# Reading a mutation trail on an Alphaproteobacterial branching enzyme

The target is 1,4-alpha-glucan branching enzyme from Alphaproteobacteria, which introduces the branch points in glycogen; the sequence here may be only one domain of it. The binder is an antibody Fv, with a heavy chain (HC) and a light chain (LC).

Target sequence: MSSAHPETDHDRIREWAESHGGRPAKVETEGEGGILRLDFQEPDEDLIEIDWTEFFEIFEDRKLALLLPEGRDSRFNKFVSRD

Starting binder, HC and LC: VH: EVQLQQSGPELVRPGASMKISCKASGYTFTAYDMNWVKQSHGKNLEWIGLIDPLLGSTSYNQKFKGKATLTVDKSSSTAYMELLSLTSEDSAVYYCARMITGNPGLNAMDYWGQGTTLTVSS VL: QAVVTQESALTTSPGETVTLTCRSSTGALTTDDYVNWVQEKPDHLFTGLIGGENARLPGVPARFSGSLIGDKAALTITGAQTEDEAIYFCALVSFDTTVFGGGTKLTVL

Co-folded model of the target and the binder:
């Protein structure tokens, strides 16, 4: 019954994240750039907070979309490829 | 240290209602979803539902709609599950389990309460 | 809706590598699915092991790893230890539901 759809608009993503207590972040990898995250919890050692400018630069460079829940209001989200 | 302390075992009569508590400590209560799980016959796990203590939203397994009601008290960092119209089928061990959410790499039930045994008998 | 199926029991020995599997009735499990692995030890002691994208949860020993193998999710214990004797559940986690498998009892002899 539940569904979600991809979102790519930067203002809508930022507004959604901030209204749900989320902050832009990444997980460092040995490779280039790290993996995008939204941080809704206490910081951990592997999660680096970044600003929205850097967040959306990575988001666009990797052609991502953010799959947001429809129906129940939730913090659940998933980064997917725009393909 | 993250801890989820559940209320003690209960023996109740058929038709009664009862409420199980789950007191959280060692973390920011509103930052995580709280799940409730039923364990029957010492093995089978059934997800009952969850509550998001920040947003106040709930989701229920269809099987438990009308049976279970989930609430929280943010001021005491306590989650509650009320079970209604109890029958012998409700005899089980019930757990609360914290869920990391919003981080797809880690979406998981990481810490669980010790369990609350419910026995429904006449 | 999904039925999540696990081996009912497996036996291994200390030092061996053992793999537990988890499959869904609705189709192949992929990187789009969030599969959790949870350990139950005696006296109702539940501990999360593996999170949604096969991430090992903090404090979980390195011998535990999650993966996708063919159409199934897998939990691999590399170098099993006697204290790994437990029941292991997988669960399919989505934003509004969770479905548990039947659990695999692992015996370490």
């Amino acid at each position: 019954m539940s569904s979600a759809h991809p979102e790519t608009d930067h203002d809508r993503i930022r507004e959604w994240a901030e209204s749900h207590g989320g902050r832009p972040a990444k997980v460092e990898t040995e490779g280039e750039g790290g993996i995008l995250r939204l941080d809704f919890q206490e910081p951990d050692e592997d999660l680096i907070e970044i600003d929205w400018t850097e967040f959306f630069e990575i988001f666009e460079d990797r052609k991502l979309a953010l799959l947001l829940p429809e129906g129940r209001d939730s913090r659940f989200n998933k980064f997917v490829s725009r393909d | 240290e993250v801890q989820l302390q559940q209320s003690g075992p209960e023996l109740v009569r058929p038709g009664a209602s009862m409420k199980i508590s789950c007191k959280a400590s060692g973390y920011t209560f509103t930052a995580y979803d709280m799940n409730w799980v039923k364990q029957s016959h010492g093995k089978n796990l059934e997800w009952i539902g969850l509550i998001d203590p920040l947003l106040g939203s709930t989701s229920y397994n269809q099987k438990f709609k009308g049976k279970a009601t989930l609430t929280v008290d943010k001021s005491s960092s306590t989650a509650y599950m009320e079970l209604l119209s109890l029958t012998s089928e409700d005899s089980a061990v019930y757990y609360c389990a914290r869920m990391i959410t919003g981080n797809p790499g880690l979406n998981a039930m990481d810490y669980w309460g010790q369990g609350t045994t419910l026995t429904v008998s006449s | 809706q999904a039925v999540v199926t696990q081996e009912s029991a497996l036996t291994t020995s200390p030092g061996e590598t053992v793999t537990l599997t988890c499959r869904s009735s609705t189709g192949a499990l992929t990187t789009d699915d969030y599969v959790n692995w949870v350990q139950e030890k005696p006296d109702h002691l539940f501990t999360g092991l593996i999170g949604g994208e096969n991430a090992r949860l903090p404090g979980v020993p390195a011998r535990f790893s999650g993966s996708l193998i063919g159409d199934k999710a897998a939990l691999t214990i590399t170098g099993a230890q006697t204290e790994d004797e437990a029941i292991y559940f997988c669960a399919l986690v989505s934003f509004d539901t969770t479905v548990f498998g039947g659990g695999t009892k692992l015996t370490v002899l």

Numbering runs straight along each chain as shown, not by an antibody scheme. Nothing here was tested at the bench: the structures and the effects on binding are all a model's predictions.

The site is mostly loops, with target Arg72, Arg75 and Lys78 supplying positive charge, Glu42 negative charge, and Pro69 and Phe76 greasy surface. In the starting model, HC Asp33 and Asp52 form salt bridges with target Arg75, and LC Asp32 forms one with Lys78. LC Phe95 rests against Ser2, Pro69, Arg72, Ser74 and Phe76.

## 1. Glutamate in place of HC Leu54

HC Leu54 sits in CDR-H2 and lies against target Arg75. The mutation swaps a greasy side chain for a negatively charged one. The modelled interaction gets weaker, so the starting design remains the best design so far. The model does not settle on a placement for Glu54, so there are no new contacts to read. Opposite charge near Arg75 might have looked helpful, and the contacts don't explain why it isn't.

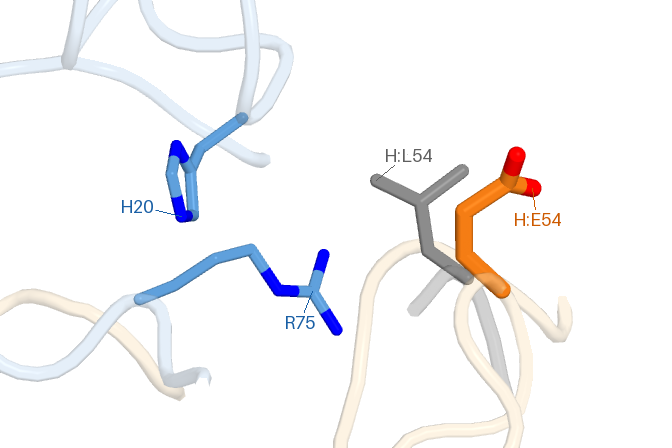
Glutamate in place of HC Leu54, laid onto the earlier pose, with the old side chain gray, the new one orange and target His20 and Arg75 blue. These views use one predicted model apiece and draw its polar contacts as dashes; the text follows the consensus of the predictions, so the two can differ.

## 2. Leucine for HC Thr30, tyrosine for HC Asp52, threonine for HC Asn103

Three HC mutations arrive together. The backbone of Thr30 hydrogen-bonds to target Arg75, Asp52 has its salt bridge with the same arginine, and Asn103 hydrogen-bonds to Arg37. With all three replaced, the model predicts a weaker interaction, and the starting design stays in place. No reliable placement emerges for the new residues. Losing the negative charge of Asp52 beside Arg75 is a plausible contributor, but the trio can't be separated.

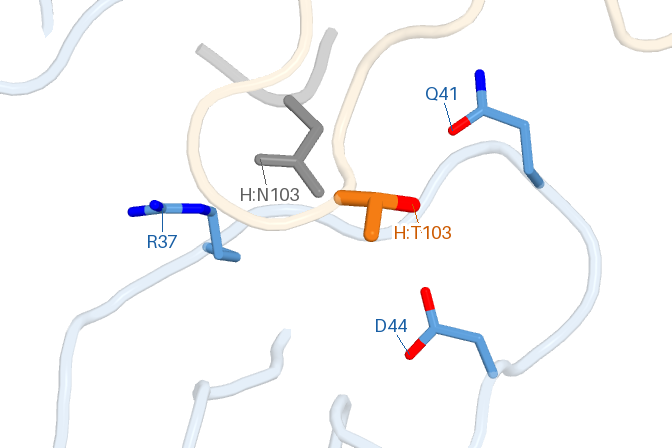
Threonine in place of HC Asn103, laid onto the earlier pose, with target Arg37, Gln41 and Asp44.

## 3. Lysine for HC Tyr27, threonine for HC Ala31, serine for HC Gly102

Tyr27 makes only slight contact with target Glu42. The backbone of Ala31 hydrogen-bonds to Gln41 and Arg75, while Gly102, in CDR-H3, lightly brushes Leu38, Phe40, Arg75, Phe76 and Asn77. Together the three mutations make the modelled interaction much stronger, and this triple mutant becomes the best design so far.

Ser102 now rests against Phe40 and Arg75, hydrogen-bonds to Glu42, and uses its backbone to hydrogen-bond to Asn77. Thr31 lies against Glu42; Lys27 has no lasting contact. The hydroxyl that glycine lacks probably helps at 102, though the gain belongs to the group.

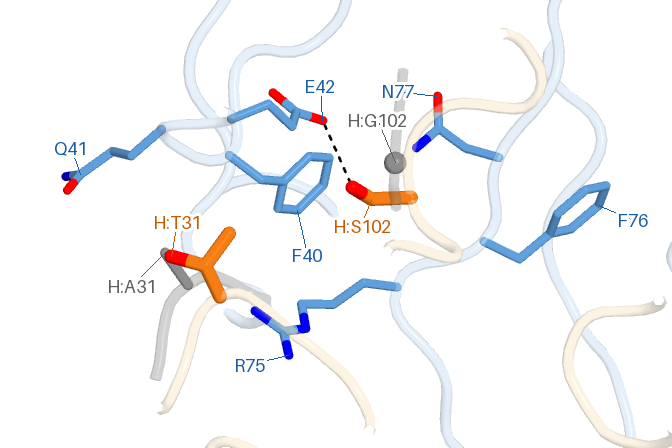
Serine in place of HC Gly102 and threonine in place of HC Ala31, with target Phe40, Gln41, Glu42, Arg75, Phe76 and Asn77.

## 4. Leucine in place of LC Phe95

LC Phe95, in CDR-L3, lies against target Ser2, Pro69, Ser74 and Phe76, and its backbone hydrogen-bonds to Arg72. Leucine keeps the greasy character but drops the ring. The modelled interaction is essentially unchanged, so the triple mutant is retained. Leu95 still covers Pro69 and Phe76 and keeps the backbone hydrogen bond, but loses Ser2 and Ser74. Elsewhere, HC Ser57 loses its hydrogen bond to Arg72. Perhaps the retained nonpolar contact offsets these losses.

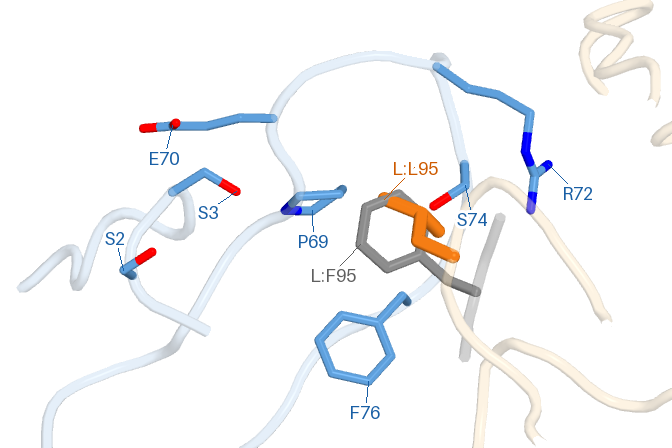
Leucine in place of LC Phe95, with target Ser2, Ser3, Pro69, Glu70, Arg72, Ser74 and Phe76.

## 5. Tyrosine for HC Asp52, phenylalanine for HC Leu54, threonine for HC Asn103

Asp52 holds its salt bridge with target Arg75, Leu54 lies against that same residue, and Asn103 now makes only slight contact with Arg37 and Glu42. Once all three change, the modelled interaction becomes much weaker; the best design so far is still the one from step 3. The new side chains have no dependable placement. The lost charge at 52 is again a reasonable suspect, but this step says nothing certain about Phe54 by itself.

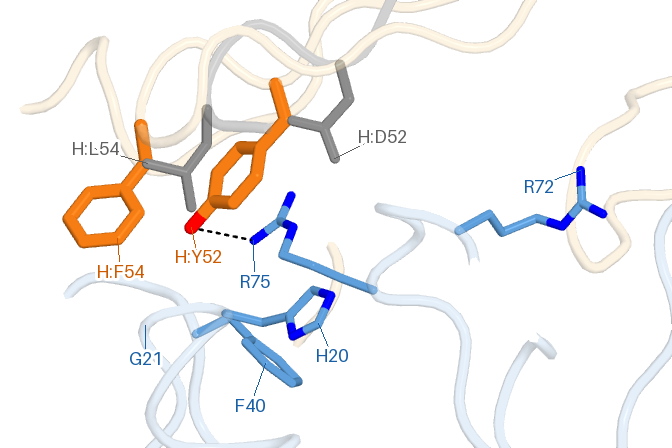
Tyrosine in place of HC Asp52 and phenylalanine in place of HC Leu54, with target His20, Gly21, Phe40, Arg72 and Arg75.

## 6. Glutamate in place of HC Leu54, on the newer design

This repeats the mutation from step 1 in the improved background, where Leu54 still lies against target Arg75. Here the predicted interaction becomes far weaker, and the mutation is dropped. Once more the model finds no trustworthy position for Glu54. One possible reading is that this spot prefers a nonpolar side chain to a charged one, even with an arginine nearby.

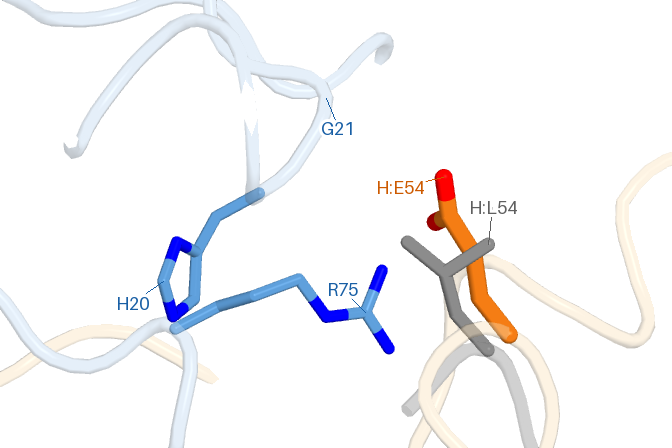
Glutamate in place of HC Leu54, laid onto the earlier pose, with target His20, Gly21 and Arg75.

## 7. Serine in place of HC Asn107

HC Asn107 is in CDR-H3 but has no lasting contact with the target. Serine is smaller and still polar. There is no real change in the modelled interaction, and the best design so far keeps its asparagine. Ser107 doesn't engage the target either, which probably explains the flat result.

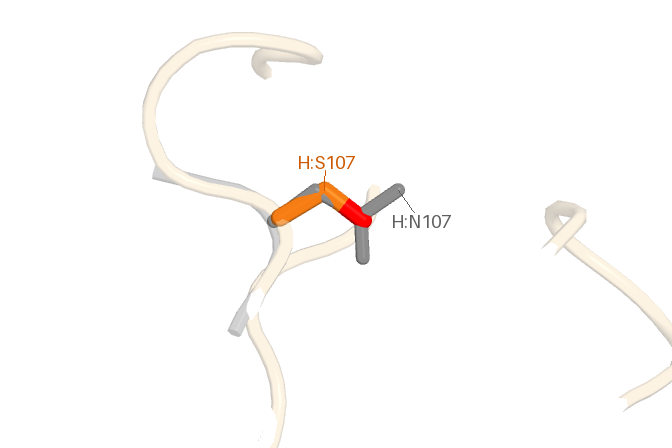
Serine in place of HC Asn107, with no target residue close enough to be drawn.

## 8. Aspartate for HC Leu50, phenylalanine for HC Asp52, tyrosine for HC Pro104

Leu50 rests against target Arg72, Asp52 forms the salt bridge with Arg75, and Pro104 lies against Lys78. This combination leaves the modelled interaction much weaker, so none of it is carried forward. None of the three new residues can be placed reliably. Phenylalanine can't replace the charge of Asp52, a likely part of the problem, but the other two mutations could also contribute.

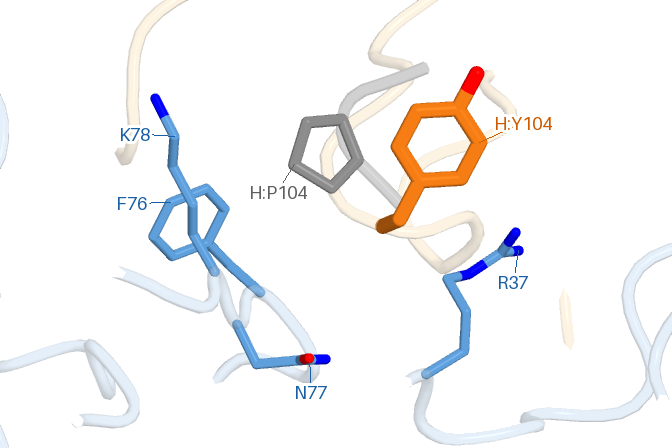
Tyrosine in place of HC Pro104, laid onto the earlier pose, with target Arg37, Phe76, Asn77 and Lys78.

## 9. Aspartate in place of HC Leu54

Leu54 again starts against target Arg75; aspartate offers a shorter acidic side chain than glutamate. The modelled interaction weakens sharply, and Leu54 stays. This time the model shows a different binding pose, in which Asp54 rests against Ile35 and forms a salt bridge with Arg62. The acid does find a positive partner, but apparently at the cost of the original arrangement.

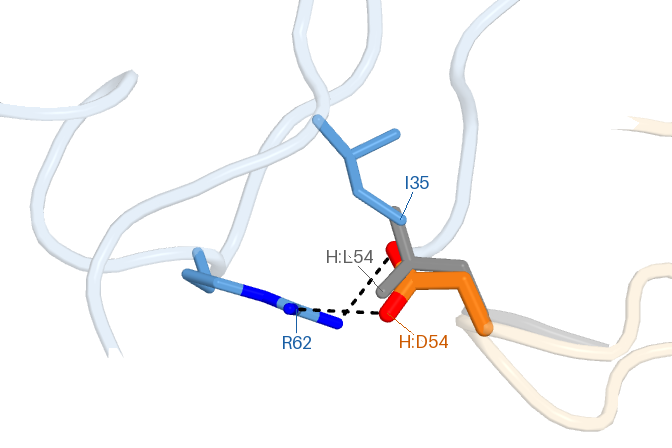
Aspartate in place of HC Leu54, with the old binder laid onto the new pose and target Ile35 and Arg62 drawn.

## 10. Glutamine in place of HC Asp52

Here Asp52 changes alone, putting its salt bridge with target Arg75 to a direct test. Glutamine is polar but uncharged. The result is a much weaker modelled interaction, and aspartate is kept. Gln52 has no secure placement. Since this is a single mutation, the drop belongs to position 52, and the missing negative charge is the simplest explanation.

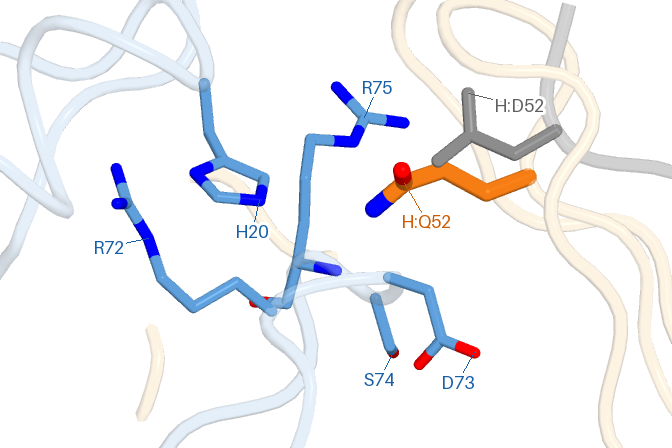
Glutamine in place of HC Asp52, with target His20, Arg72, Asp73, Ser74 and Arg75.

## 11. Glutamate for HC Thr31, tryptophan for HC Ser57, tyrosine for HC Asn103

Thr31 lies against target Glu42. Ser57 hydrogen-bonds to Arg72 and to the backbone of Asp73, resting against both residues, while Asn103 only grazes Arg37 and Glu42. With these three mutations the model predicts a far weaker interaction, and the step 3 design stands. No firm placement is available for any of them. Glutamate near Glu42 would bring like charges together, one plausible cause among several.

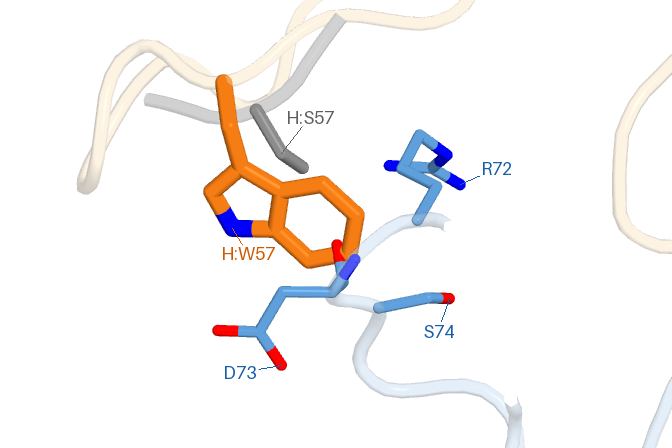
Tryptophan in place of HC Ser57, laid onto the earlier pose, with target Arg72, Asp73 and Ser74.

## 12. Proline for HC Thr31, isoleucine for HC Tyr32, histidine for HC Leu50

Thr31 lies against target Glu42, Tyr32 against Pro43, and Leu50 against Arg72. The combined mutations weaken the modelled interaction, so they are set aside.

The pose shifts. Pro31 hydrogen-bonds to Arg75 through its backbone, Ile32 rests against Arg75 and Phe76, and His50 both touches and hydrogen-bonds to Arg72. Yet Thr30 loses its backbone hydrogen bond to Arg75, and Leu55 loses His20. The new contacts seem not to compensate for those lost, and no single mutation can be blamed.

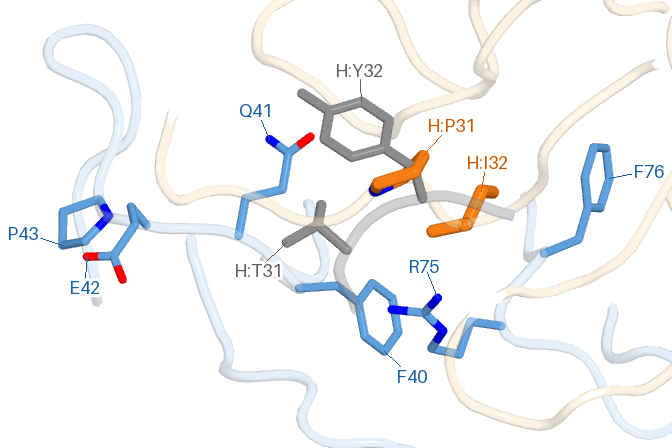
Proline in place of HC Thr31 and isoleucine in place of HC Tyr32, with target Phe40, Gln41, Glu42, Pro43, Arg75 and Phe76.

## 13. Tryptophan in place of HC Asp52

Asp52 still forms its salt bridge with target Arg75. Tryptophan brings a large aromatic surface but no charge. The modelled interaction gets much weaker, and Asp52 remains. The model can't place Trp52 with confidence. As with glutamine, the likely reason is the lost negative charge, which added size evidently doesn't replace.

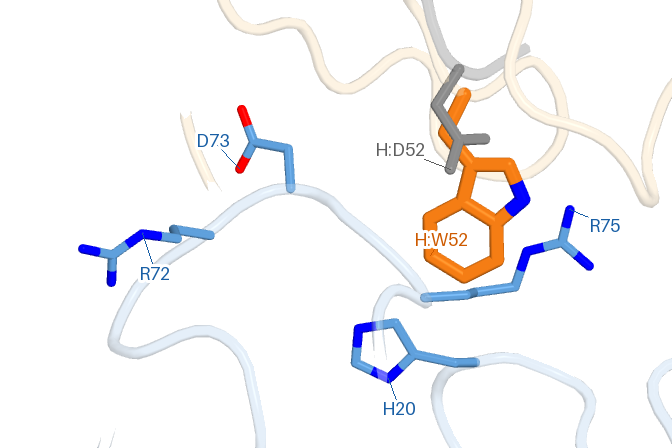
Tryptophan in place of HC Asp52, with target His20, Arg72, Asp73 and Arg75.

## 14. Arginine for LC Tyr34, aspartate for LC Ser94, glutamate for LC Asp96

LC Tyr34 rests against target Phe76 and hydrogen-bonds to Lys78; Ser94 and Asp96 each hydrogen-bond to Ser2. Changing all three gives a weaker modelled interaction, and the earlier light chain is kept. Arg34 has only a faint contact with Lys78, and Asp94 has none that lasts. Glu96 keeps the hydrogen bond to Ser2 and also touches Arg72, but neighboring LC Phe95 loses Ser2. Arginine facing Lys78 probably suffers from like charge, though the three effects remain tangled.

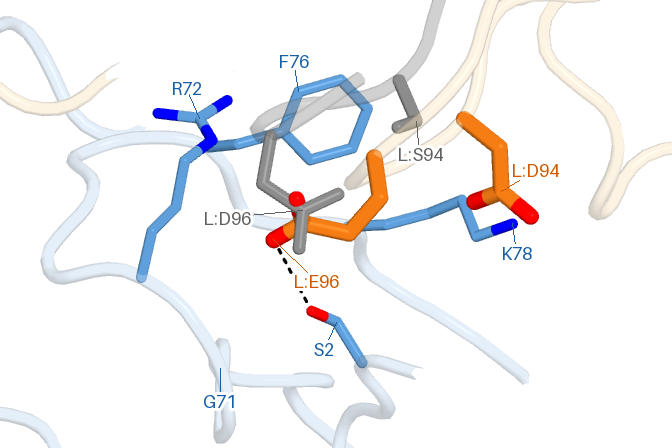
Glutamate in place of LC Asp96 and aspartate in place of LC Ser94, with target Ser2, Gly71, Arg72, Phe76 and Lys78.

## 15. Phenylalanine in place of HC Leu54

Leu54 lies against target Arg75, and phenylalanine now replaces it alone. The modelled interaction gets stronger, making this the best design so far, with the step 3 mutations still aboard. Phe54 keeps Arg75 and adds His20 and Gly21. Its larger nonpolar surface likely helps, in keeping with the poor results for both acids here.

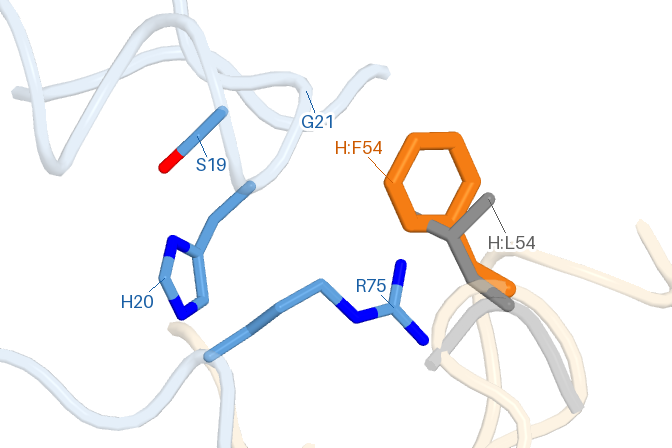
Phenylalanine in place of HC Leu54, with target Ser19, His20, Gly21 and Arg75.

## 16. Alanine for HC Ser59, glycine for HC Asn103, tyrosine for LC Phe95

HC Ser59 touches target Arg72 only slightly, and HC Asn103 does little more with Arg37 and Glu42. LC Phe95 covers Ser2, Pro69, Ser74 and Phe76, with its backbone hydrogen-bonded to Arg72. Together these mutations make the modelled interaction far weaker, and the step 15 design is retained.

The pose shifts. LC Tyr95 gains a hydrogen bond to the backbone of Glu70 but loses Ser2 and Ser74, while HC Asp33 loses a salt bridge with Arg72. That lost charge pairing may matter, but the culprit among the three mutations is unclear.

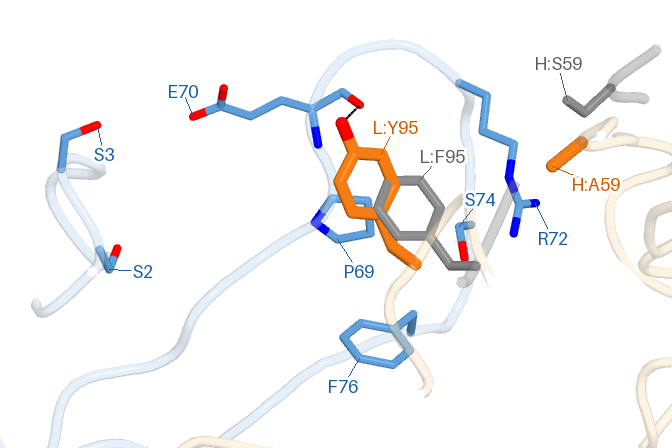
Tyrosine in place of LC Phe95 and alanine in place of HC Ser59, with target Ser2, Ser3, Pro69, Glu70, Arg72, Ser74 and Phe76.

## 17. Tyrosine in place of LC Phe95, alone

The same LC mutation is now made without its two companions, starting from the same Phe95 contacts. The modelled interaction gets stronger, and the mutation is carried forward. Tyr95 keeps Ser2, Pro69, Ser74 and Phe76, adds Gly71 and Arg72, and hydrogen-bonds to the backbones of Ser3, Glu70 and Gly71. Its own backbone hydrogen bond to Arg72 survives. Tyrosine's hydroxyl probably helps by adding polar contacts to an aromatic ring.

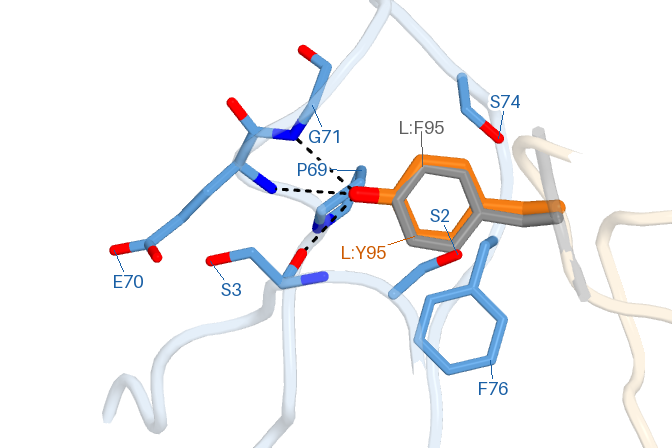
Tyrosine in place of LC Phe95, with target Ser2, Ser3, Pro69, Glu70, Gly71, Ser74 and Phe76.

## The overall best

The step 17 design is the overall best, with a modelled interaction far stronger than the start's. It carries HC Lys27, Thr31, Phe54 and Ser102, plus LC Tyr95.

Final binder, HC and LC: VH: EVQLQQSGPELVRPGASMKISCKASGKTFTTYDMNWVKQSHGKNLEWIGLIDPFLGSTSYNQKFKGKATLTVDKSSSTAYMELLSLTSEDSAVYYCARMITSNPGLNAMDYWGQGTTLTVSS VL: QAVVTQESALTTSPGETVTLTCRSSTGALTTDDYVNWVQEKPDHLFTGLIGGENARLPGVPARFSGSLIGDKAALTITGAQTEDEAIYFCALVSYDTTVFGGGTKLTVL

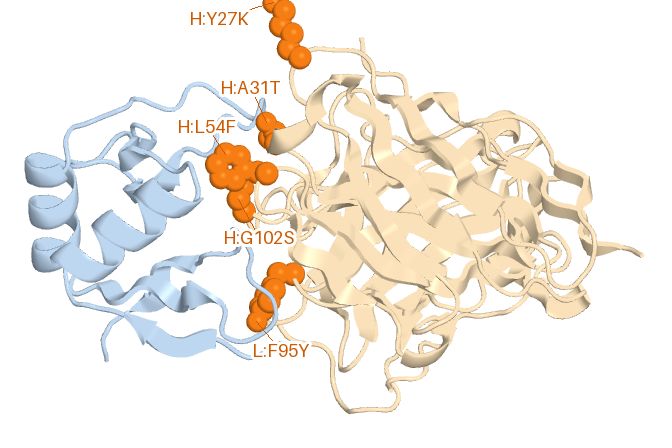
The whole final complex, with the target pale blue, the binder pale orange and the side chains that differ from the start as orange spheres.

## What this target wants from a binder

The predictions favor negative charge facing the target's arginines, above all HC Asp52 against Arg75. Glutamine and tryptophan each fail there alone, and tyrosine and phenylalanine appear only in losing groups. HC Asp33, with Arg72 and Arg75, and LC Asp32, with Lys78, look valuable for the same reason, but neither is ever mutated.

Charge doesn't suit every position near an arginine. At HC 54 the predictions favor a broad nonpolar side chain: phenylalanine beats leucine, and both acids do worse. At LC 95 they favor an aromatic ring with a hydroxyl. Leucine roughly matches phenylalanine, and tyrosine beats it when introduced alone, but not alongside the HC 59 and 103 mutations.

Small polar residues appear to suit HC 31 and 102, near Glu42, although their gain came jointly with Lys27. Keeping HC Ser57 is sensible given its contacts with Arg72 and Asp73, but its only replacement came in a group. HC Asn107 tolerates serine and offers little leverage.

The things to avoid are removing the charge at HC 52 and putting an acid at HC 54. More tentatively, avoid glutamate at HC 31, near Glu42, and arginine at LC 34, near Lys78; both were tried only in combinations.